# Shaping a nanobody against a peptidylprolyl isomerase

Our target was a peptidylprolyl isomerase from Campylobacterales: MTRIKKNTLVVLNIILKNDKGDIIVDKEELTYLHGGYNQIFPKLEQKLENKAIGDVFELILTPAEAFGEIDDSLIVKELLENLPKEISIGLELDGENGMIYIVENIEQEYAILNANHELAGITLLASGEILEVKHLSDKVVKELLKEEKH

Our starting binder was this nanobody: DVQLVESGGGLVQPGGSLRLSCAASGRPVSTLTTGWFRQAPGKAREFVVAITWNGGTLDAVSLEGRFTISRDNAKNTVYLQINSLRPEDTAVYYCASFRFGLGRGPYREDDYDYWGQGTLVTVSS

Modelled complex:
Amino acid sequence: MTRIKKNTLVVLNIILKNDKGDIIVDKEELTYLHGGYNQIFPKLEQKLENKAIGDVFELILTPAEAFGEIDDSLIVKELLENLPKEISIGLELDGENGMIYIVENIEQEYAILNANHELAGITLLASGEILEVKHLSDKVVKELLKEEKH
Amino acid sequence: DVQLVESGGGLVQPGGSLRLSCAASGRPVSTLTTGWFRQAPGKAREFVVAITWNGGTLDAVSLEGRFTISRDNAKNTVYLQINSLRPEDTAVYYCASFRFGLGRGPYREDDYDYWGQGTLVTVSS
């Protein structure tokens, strides 16, 4: 039974949910090269070490282990008088610093604008199953990585 | 939309050092994987080094650690420090980035969505 180790080509399916149980990714098929090539979350890669075809996995990823912590400096409170008249939640606004902000909330006199990744600050519940496992030689891996540079 | 503008290229003597800058707009570099690629005259473009959204760094096996990437989130800028420059490092250097996605990796040129126009580094013979 081939087990997941460095330079293993892995196919899996994956479900990602937030901590409220909402589905973010619903049973998507994913192929990655195992071995520290940063093609999946590092904690997920560690979890998959030594697993084989048909094995299931389940883990929790903190924001730092997933799409990142919320950076409070990327959340801006702006007076409505300084914003376009036609403003709604979800609207993209170009800031003077060249950053794109999403209108997150609208209050009586101001709006909350956010430039963080839409999944920042979210704890992920990841689960799935290993579908395929194939060991590749160092030579094949080196060629594969070079060919992907084109 | 992300826009990337490289700067810092120029003529330099062998053994010298150079720092390239990649100024990003549109999205915070802290939400992006940003990589540097280079294309020497007559050659295919090749991966140099990358920094992931969570701060991990990856370099090309063949470059012997002479290339260091760093990121300044406050300035929304990624830097490439090139040390011990050699004539074979002469190339146009490109900054590129993509948002993290499962199955996408920093080594794969095709995974990068946003590209700068490049900055020329010439190492004199």
């Amino acid at each position: 039974m081939t087990r997941i180790k460095k330079n293993t080509l892995v196919v899996l399916n994956i479900i990602l949910k937030n901590d409220k149980g909402d589905i973010i990714v619903d049973k998507e098929e994913l192929t990655y090269l195992h071995g520290g090539y940063n093609q999946i979350f590092p904690k997920l890669e560690q979890k998959l070490e030594n697993k084989a075809i048909g094995d299931v996995f389940e883990l929790i990823l903190t924001p730092a282990e997933a799409f990142g912590e919320i950076d409070d400096s990327l959340i801006v409170k702006e007076l409505l008088e300084n914003l376009p008249k036609e403003i709604s939640i979800g609207l993209e606004l170009d800031g003077e610093n060249g950053m794109i902000y999403i209108v997150e909330n609208i209050e009586q006199e101001y709006a909350i604008l956010n430039a963080n990744h839409e999944l920042a600050g979210i704890t992920l519940l990841a689960s799935g199953e290993i579908l395929e496992v194939k060991h590749l030689s160092d030579k094949v891996v080196k060629e594969l990585l070079k060919e992907e540079k084109h | 939309d992300v826009q990337l503008v490289e700067s810092g290229g120029g003529l330099v003597q062998p053994g010298g050092s150079l720092r390239l800058s990649c100024a990003a707009s549109g999205r915070p570099v802290s939400t992006l994987t940003t990589g540097w690629f280079r294309q020497a005259p007559g050659k295919a473009r090749e991966f140099v080094v990358a920094i992931t959204w969570n701060g991990g760094t990856l370099d090309a096996v063949s470059l012997e650690g002479r290339f260091t990437i760093s990121r300044d989130n406050a300035k929304n800028t990624v830097y490439l420090q090139i040390n011990s420059l050699r004539p074979e490092d002469t190339a146009v250097y490109y900054c590129a980035s993509f948002r993290f996605g499962l199955g996408r990796g920093p080594y794969r040129e095709d995974d990068y969505d946003y590209w700068g126009q490049g900055t020329l580094v010439t190492v004199s013979s």

Let's look at the site, with both chains numbered sequentially. The binder's CDR3 and CDR2 met a hydrophobic surface made of target L30, I40, F41 and F67, and ran along the neighboring loop of Y37, N38 and Q39. CDR1 lay against target G98, M99 and I100, while binder R99 reached target H117 and E118.

Every structure here was predicted, and every change in binding was computed rather than measured. Each candidate was built on, and compared with, the best design so far, which we'll call the incumbent.

## CDR3 and the hydrophobic surface

We began with L102H+G103Y. Binder L102 rested on target L30, I40 and F41, and G103 shared a backbone hydrogen bond with target Q39. This variant was predicted to be a far weaker binder than the start. It could not be placed reliably on the target. A polar histidine may have suited that greasy surface poorly, but the pair could not tell us which mutation was responsible.

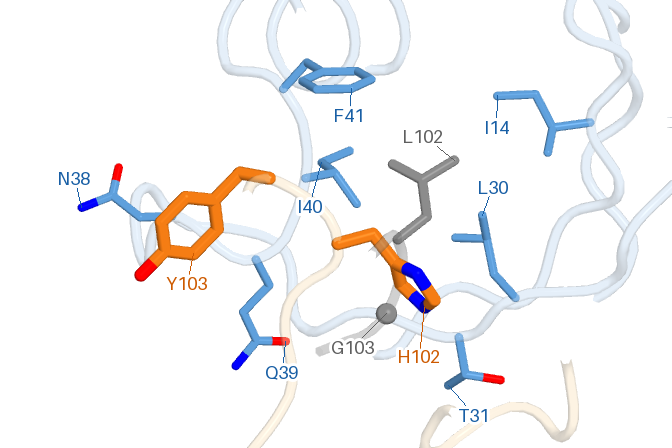
L102H+G103Y near target L30, Q39, I40 and F41, with old side chains in gray, new ones in orange and target residues in blue. In every panel, a dashed line is a polar contact in that particular model; the text goes by what most predictions agree on, which may be fewer bonds.

Next came R27Y+F100V+Y107F. Binder R27 only grazed target M99, F100 sat on target I40, F41 and F67, and Y107 lay against target Y37 and L145. Predicted recognition of the target was better, and this became the incumbent. Y27 now leaned on target I100, V100 met target F67 and H117, and F107 kept the tyrosine's partners. The added CDR1 packing may have helped, though no single mutation could take the credit. The gain came even with binder D1 drawn near the similarly charged target D94.

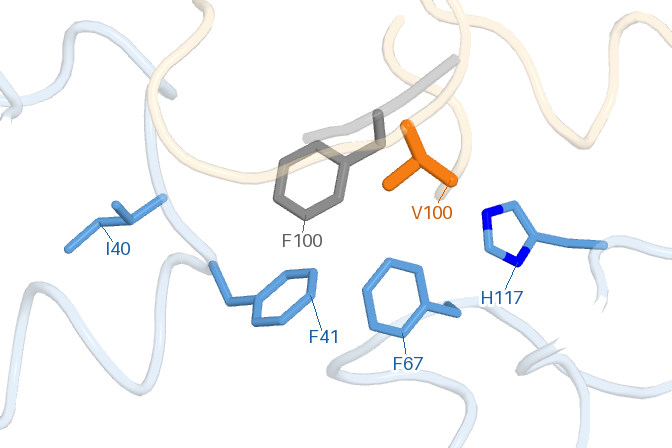
F100V among target I40, F41, F67 and H117.

## The Y37 to Q39 loop and its surroundings

In L58R+G103M, the outgoing leucine had touched target N38, and the glycine had bonded to the backbone of target Q39. The binder's modelled hold on the target was far weaker, so the incumbent stayed. No dependable arrangement emerged, leaving it unclear whether the new charge or the added bulk was to blame.

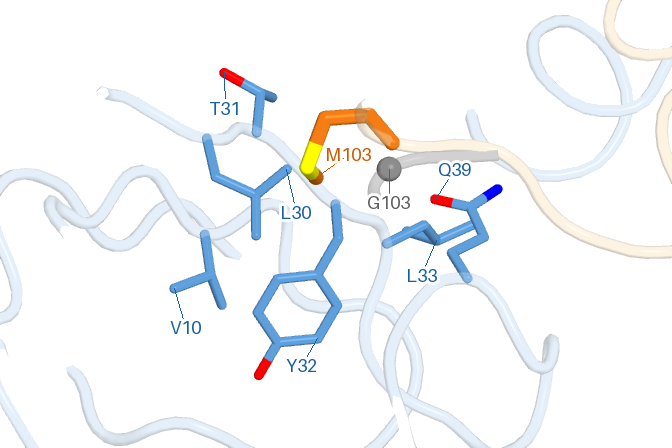
G103M, overlaid on the incumbent's pose, near target L30, T31, Y32 and Q39.

Then we had R99P+R108G+E109D. In the incumbent, R99 just brushed target H117, R108 skimmed target Q39, L144 and L145, and E109 rested against target E147. The computed interface was far worse than the incumbent's. None of the new residues kept a lasting contact, although binder P28 gained target A115 and D1 moved away from target D94. The shorter side chains may have lacked reach, or proline may have distorted CDR3.

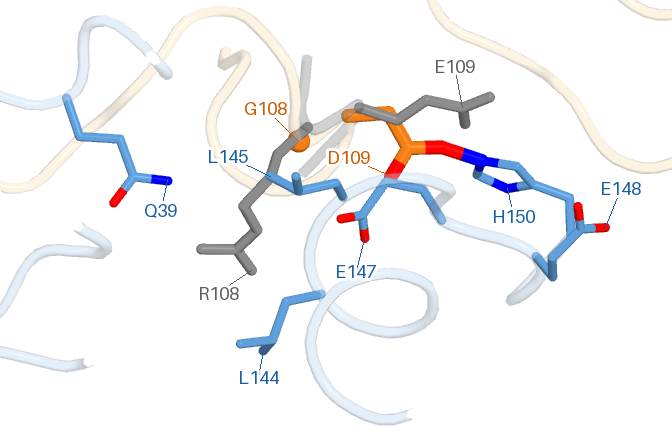
R108G+E109D near target Q39, L144, L145 and E147.

R104P+P106R replaced an arginine lightly touching target N38 and Q39 and a proline seated on N38. The pair was predicted to weaken binding greatly. There was no trustworthy complex to inspect, but moving a proline changes where a backbone is stiff, which could have reshaped CDR3.

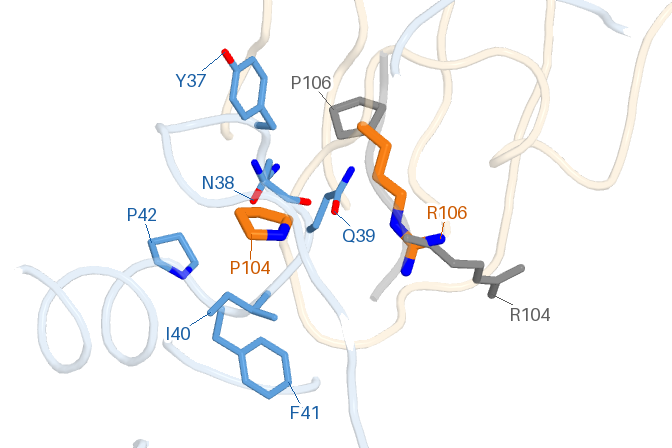
R104P+P106R, overlaid on the incumbent's pose, beside target Y37, N38 and Q39.

What about G103Y alone? The glycine's contribution was its backbone bond to target Q39. With this mutation, predicted binding went down, and the incumbent remained. The tyrosine hydrogen-bonded to the backbone of target T31 and lay against T31, Y32 and Q39, while binder V100 gained a backbone bond to target H117. In CDR2, however, W53 lost its packing with target A66, and L58 lost target N38. Accommodating the ring may have cost the neighboring loop its fit.

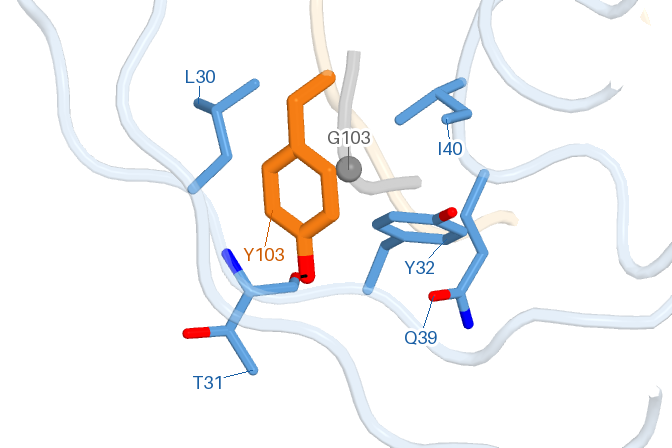
G103Y with target L30, T31, Y32, Q39 and I40.

T52S+G103Y combined that same mutation with a change to a CDR2 threonine that pressed on target N38. This variant was predicted to be a stronger binder, and both mutations were carried forward. Y103 now hydrogen-bonded to target E28 and lay against E28 and L30, while S52 scarcely reached N38. Binder T57 gained a backbone bond to target N38 and F107 met target Q39, though L58 and N76 lost their packing with target N38 and M99, respectively.

Notice that only a methyl group at position 52 separated this candidate from the previous one. Removing it plausibly let the loops settle around the tyrosine. We never saw whether serine would help by itself.

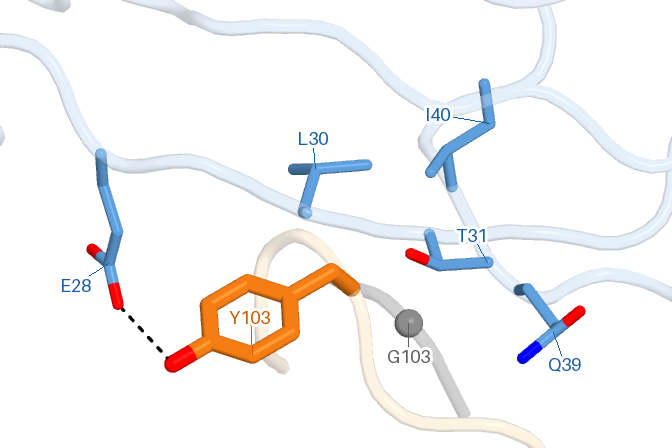
G103Y near target E28, L30, T31 and Q39.

G105N altered a glycine that made only glancing contact with target Q39. Modelled recognition was better, giving us a new incumbent. N105 both packed against Q39 and hydrogen-bonded to it, and an amide meeting a polar partner was the likely benefit. The surroundings adjusted too: binder Y103 gained target Y32 and Q39, and S25 gained target G98, while the recent T57 and F107 contacts disappeared.

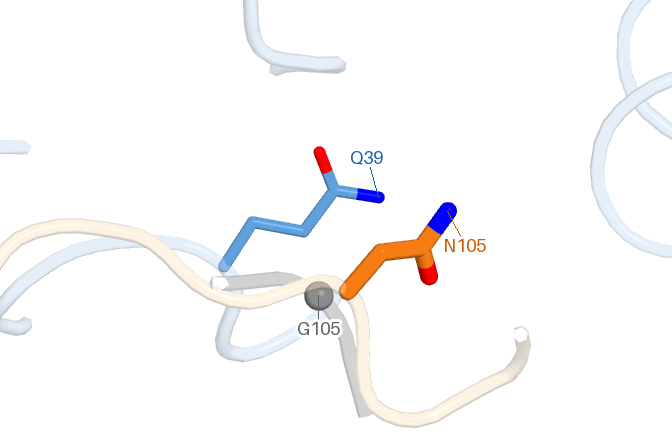
G105N beside target Q39.

## The L16 and L30 pocket, and the CDR2 and CDR1 flanks

Now consider L102H+D110E. By this point binder L102 was nestled among target I14, L16, V25, L30 and F41, whereas D110 had no regular partner. The expected hold on the target was far weaker, and no reliable placement was found. Both candidates containing H102 had now fared this way. That suggested a penalty for burying a polar ring in a hydrophobic pocket, although the histidine was never tried alone.

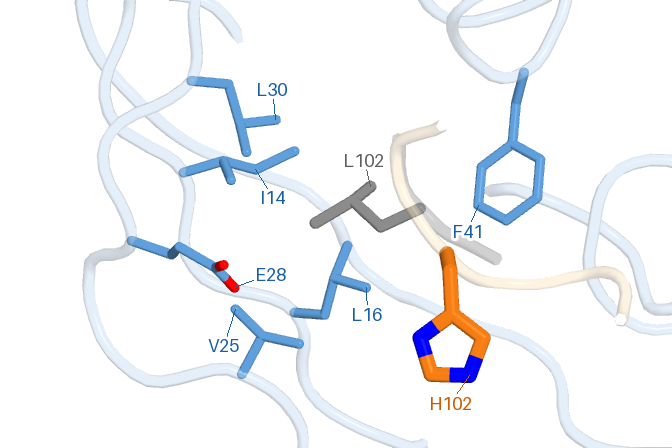
L102H, overlaid on the incumbent's pose, among target I14, L16, V25, L30 and F41.

S52Y replaced a serine that, in this incumbent, hydrogen-bonded to target N38. The predicted interface came out far worse. Tyrosine lay against N38 without that bond, and the effects spread to CDR3: L102 lost target L16, Y103 lost target I40, and N105 lost its hydrogen bond to target Q39. A large ring probably nudged the binder out of position, consistent with serine's earlier advantage over threonine.

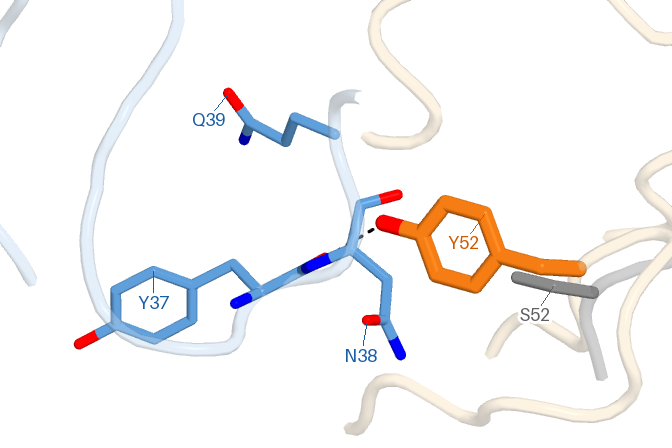
S52Y beside target Y37, N38 and Q39.

In G26Y+E109H, the original glycine was bonded backbone to backbone with target G98 and I100, and the glutamate just grazed target E147. The pair weakened predicted binding. H109 hydrogen-bonded to E147, and Y26 leaned on target N97 and M99, but the backbone pairing was gone. Binder D1 also lost a backbone bond to target D94, and S25 and P28 lost target G98 and M99, respectively. Glycine likely allowed a close approach that the new side-chain contacts could not replace.

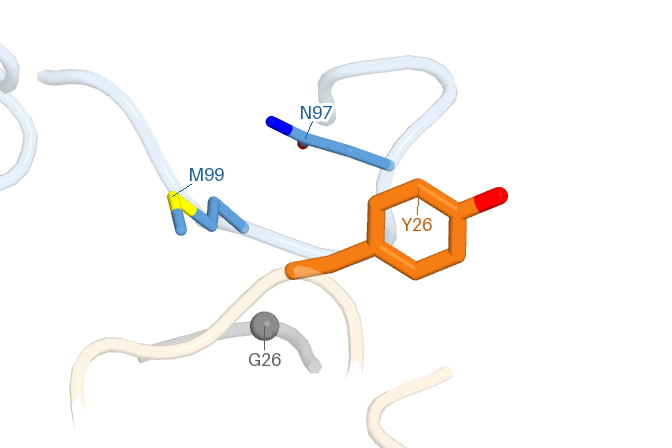
G26Y near target N97 and M99, with the old binder overlaid on the new pose.

## Along the length of CDR3

L58R+P106Y+E109L changed a leucine lying on target Y37 and N38, a proline against target N38 and Q39, and the glutamate near target E147. With these mutations, computed binding went down sharply. The complex was too uncertain for contacts to explain why. L58R and the loss of P106 had each appeared in an earlier large setback, so either could have contributed.

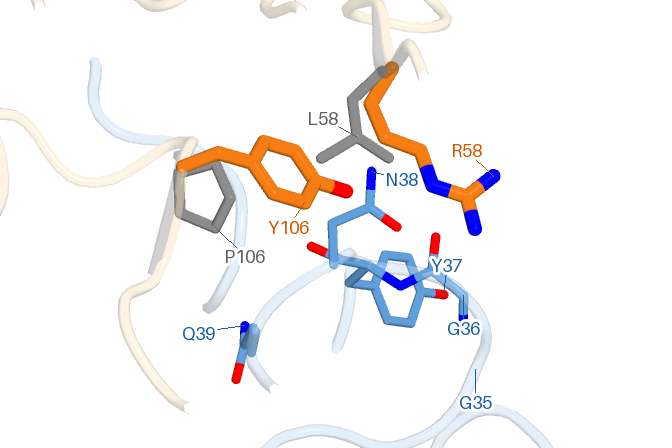
L58R+P106Y, overlaid on the incumbent's pose, along target G36, Y37, N38 and Q39.

We turned to R99P+V100L+L102M. Binder R99 now touched target H117 and formed a salt bridge with E118, V100 met target F67 and H117, and L102 occupied its pocket. The variant was predicted to be a much weaker binder, with no convincing position on the target. Proline could not form a salt bridge and may have bent the loop, but the two milder hydrophobic swaps could not be cleared of blame.

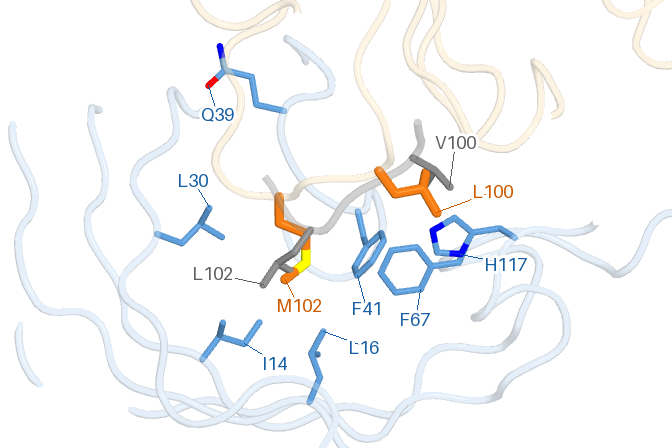
V100L+L102M with target I14, L16, L30, F41, F67 and H117.

L102S+Y103I+F107G involved the pocket leucine and two aromatic residues. Y103 bonded to the backbone of target T31 and lay on Y32, Q39 and I40, while F107 covered target Y37 and L145. Predicted recognition was far poorer, and the binder found no credible seat. Stripping away so much nonpolar surface at once was the probable cause.

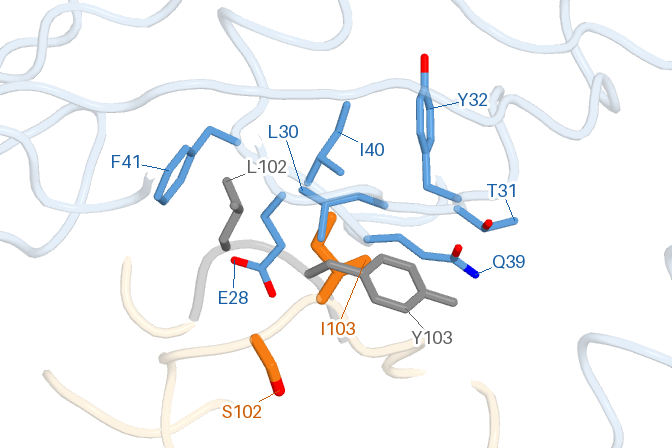
L102S+Y103I near target L30, T31, Y32, I40 and F41.

In R99N+P106L+F107Y, the outgoing arginine had met target H117 and E118, the proline target N38 and Q39, and the phenylalanine target Y37 and L145. The modelled hold was far weaker, and the arrangement was again unresolved. Since the starting design had accommodated Y107, losing the arginine's charge or the proline's stiffness seemed the likelier explanation.

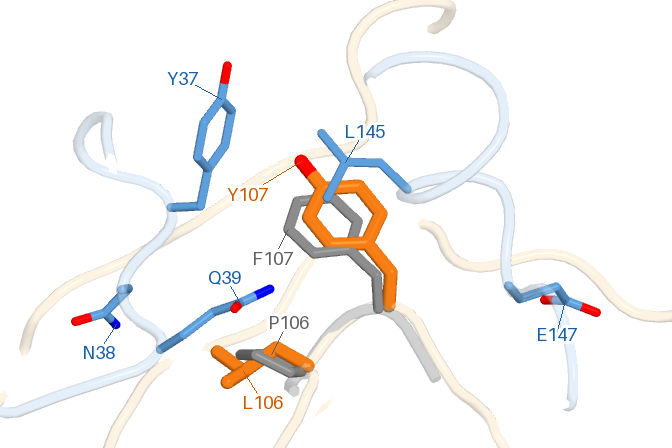
P106L+F107Y near target Y37, N38, Q39 and L145.

R104L changed a residue that held target Q39 through a bond between their backbones. The mutation was predicted to weaken binding, and the incumbent stood. Leucine kept the bond, yet binder Y103 lost target I40, and N105 and P106 no longer packed against Q39. The arginine may have helped keep its neighbors in place.

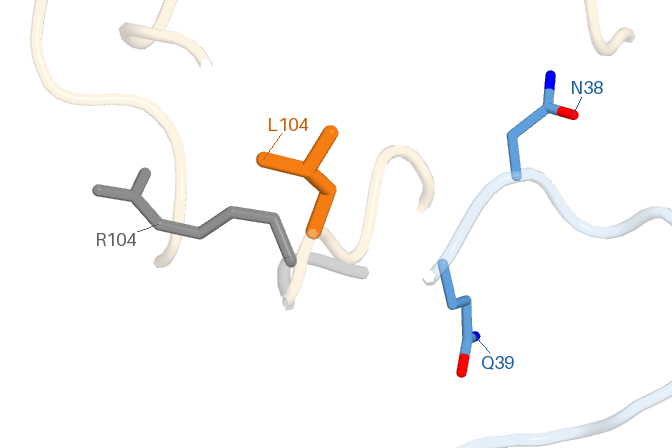
R104L beside target N38 and Q39.

## The whole interface

The best design overall carried R27Y+T52S+F100V+G103Y+G105N+Y107F. It was predicted to bind far better than the start, with a confidently modelled interface.

Here was its sequence: DVQLVESGGGLVQPGGSLRLSCAASGYPVSTLTTGWFRQAPGKAREFVVAISWNGGTLDAVSLEGRFTISRDNAKNTVYLQINSLRPEDTAVYYCASFRVGLYRNPFREDDYDYWGQGTLVTVSS

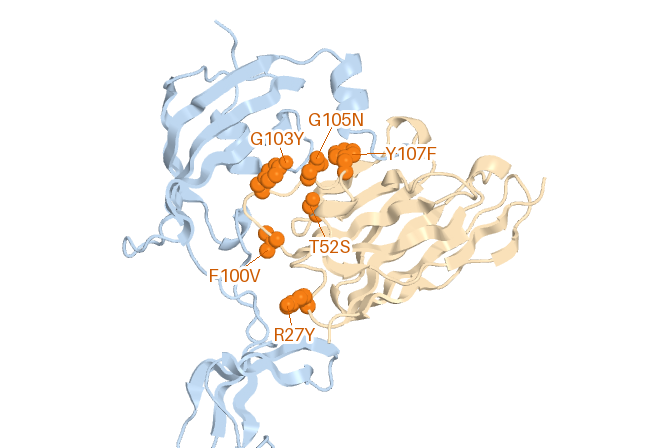
The final complex, with the target in pale blue, the binder in pale orange and side chains that differ from the start as orange spheres.

So what did this target want? On its hydrophobic surfaces, the predictions favored leucine at binder position 102, in the pocket around target L16, L30 and F41, with W53 also against F41. They favored V100 by target F67 and H117, F107 by target Y37 and L145, and Y27 by target I100, though these were supported only as a set.

Along the target's N38 and Q39, they favored a hydrogen-bonding amide at binder 105, and tyrosine at 103 when paired with a small serine at 52. They also favored keeping R104. Less directly, since these were only changed in combination, they supported G26 for backbone pairing, R99 opposite target E118, and L58 and P106 against the loop.

They argued against bulk at 52 or 26, polar residues at 102, and combinations that added, moved or removed CDR3 prolines. Above all, they favored judging a mutation together with its neighbors, because a side chain could gain contacts of its own while the rest of the interface paid for them.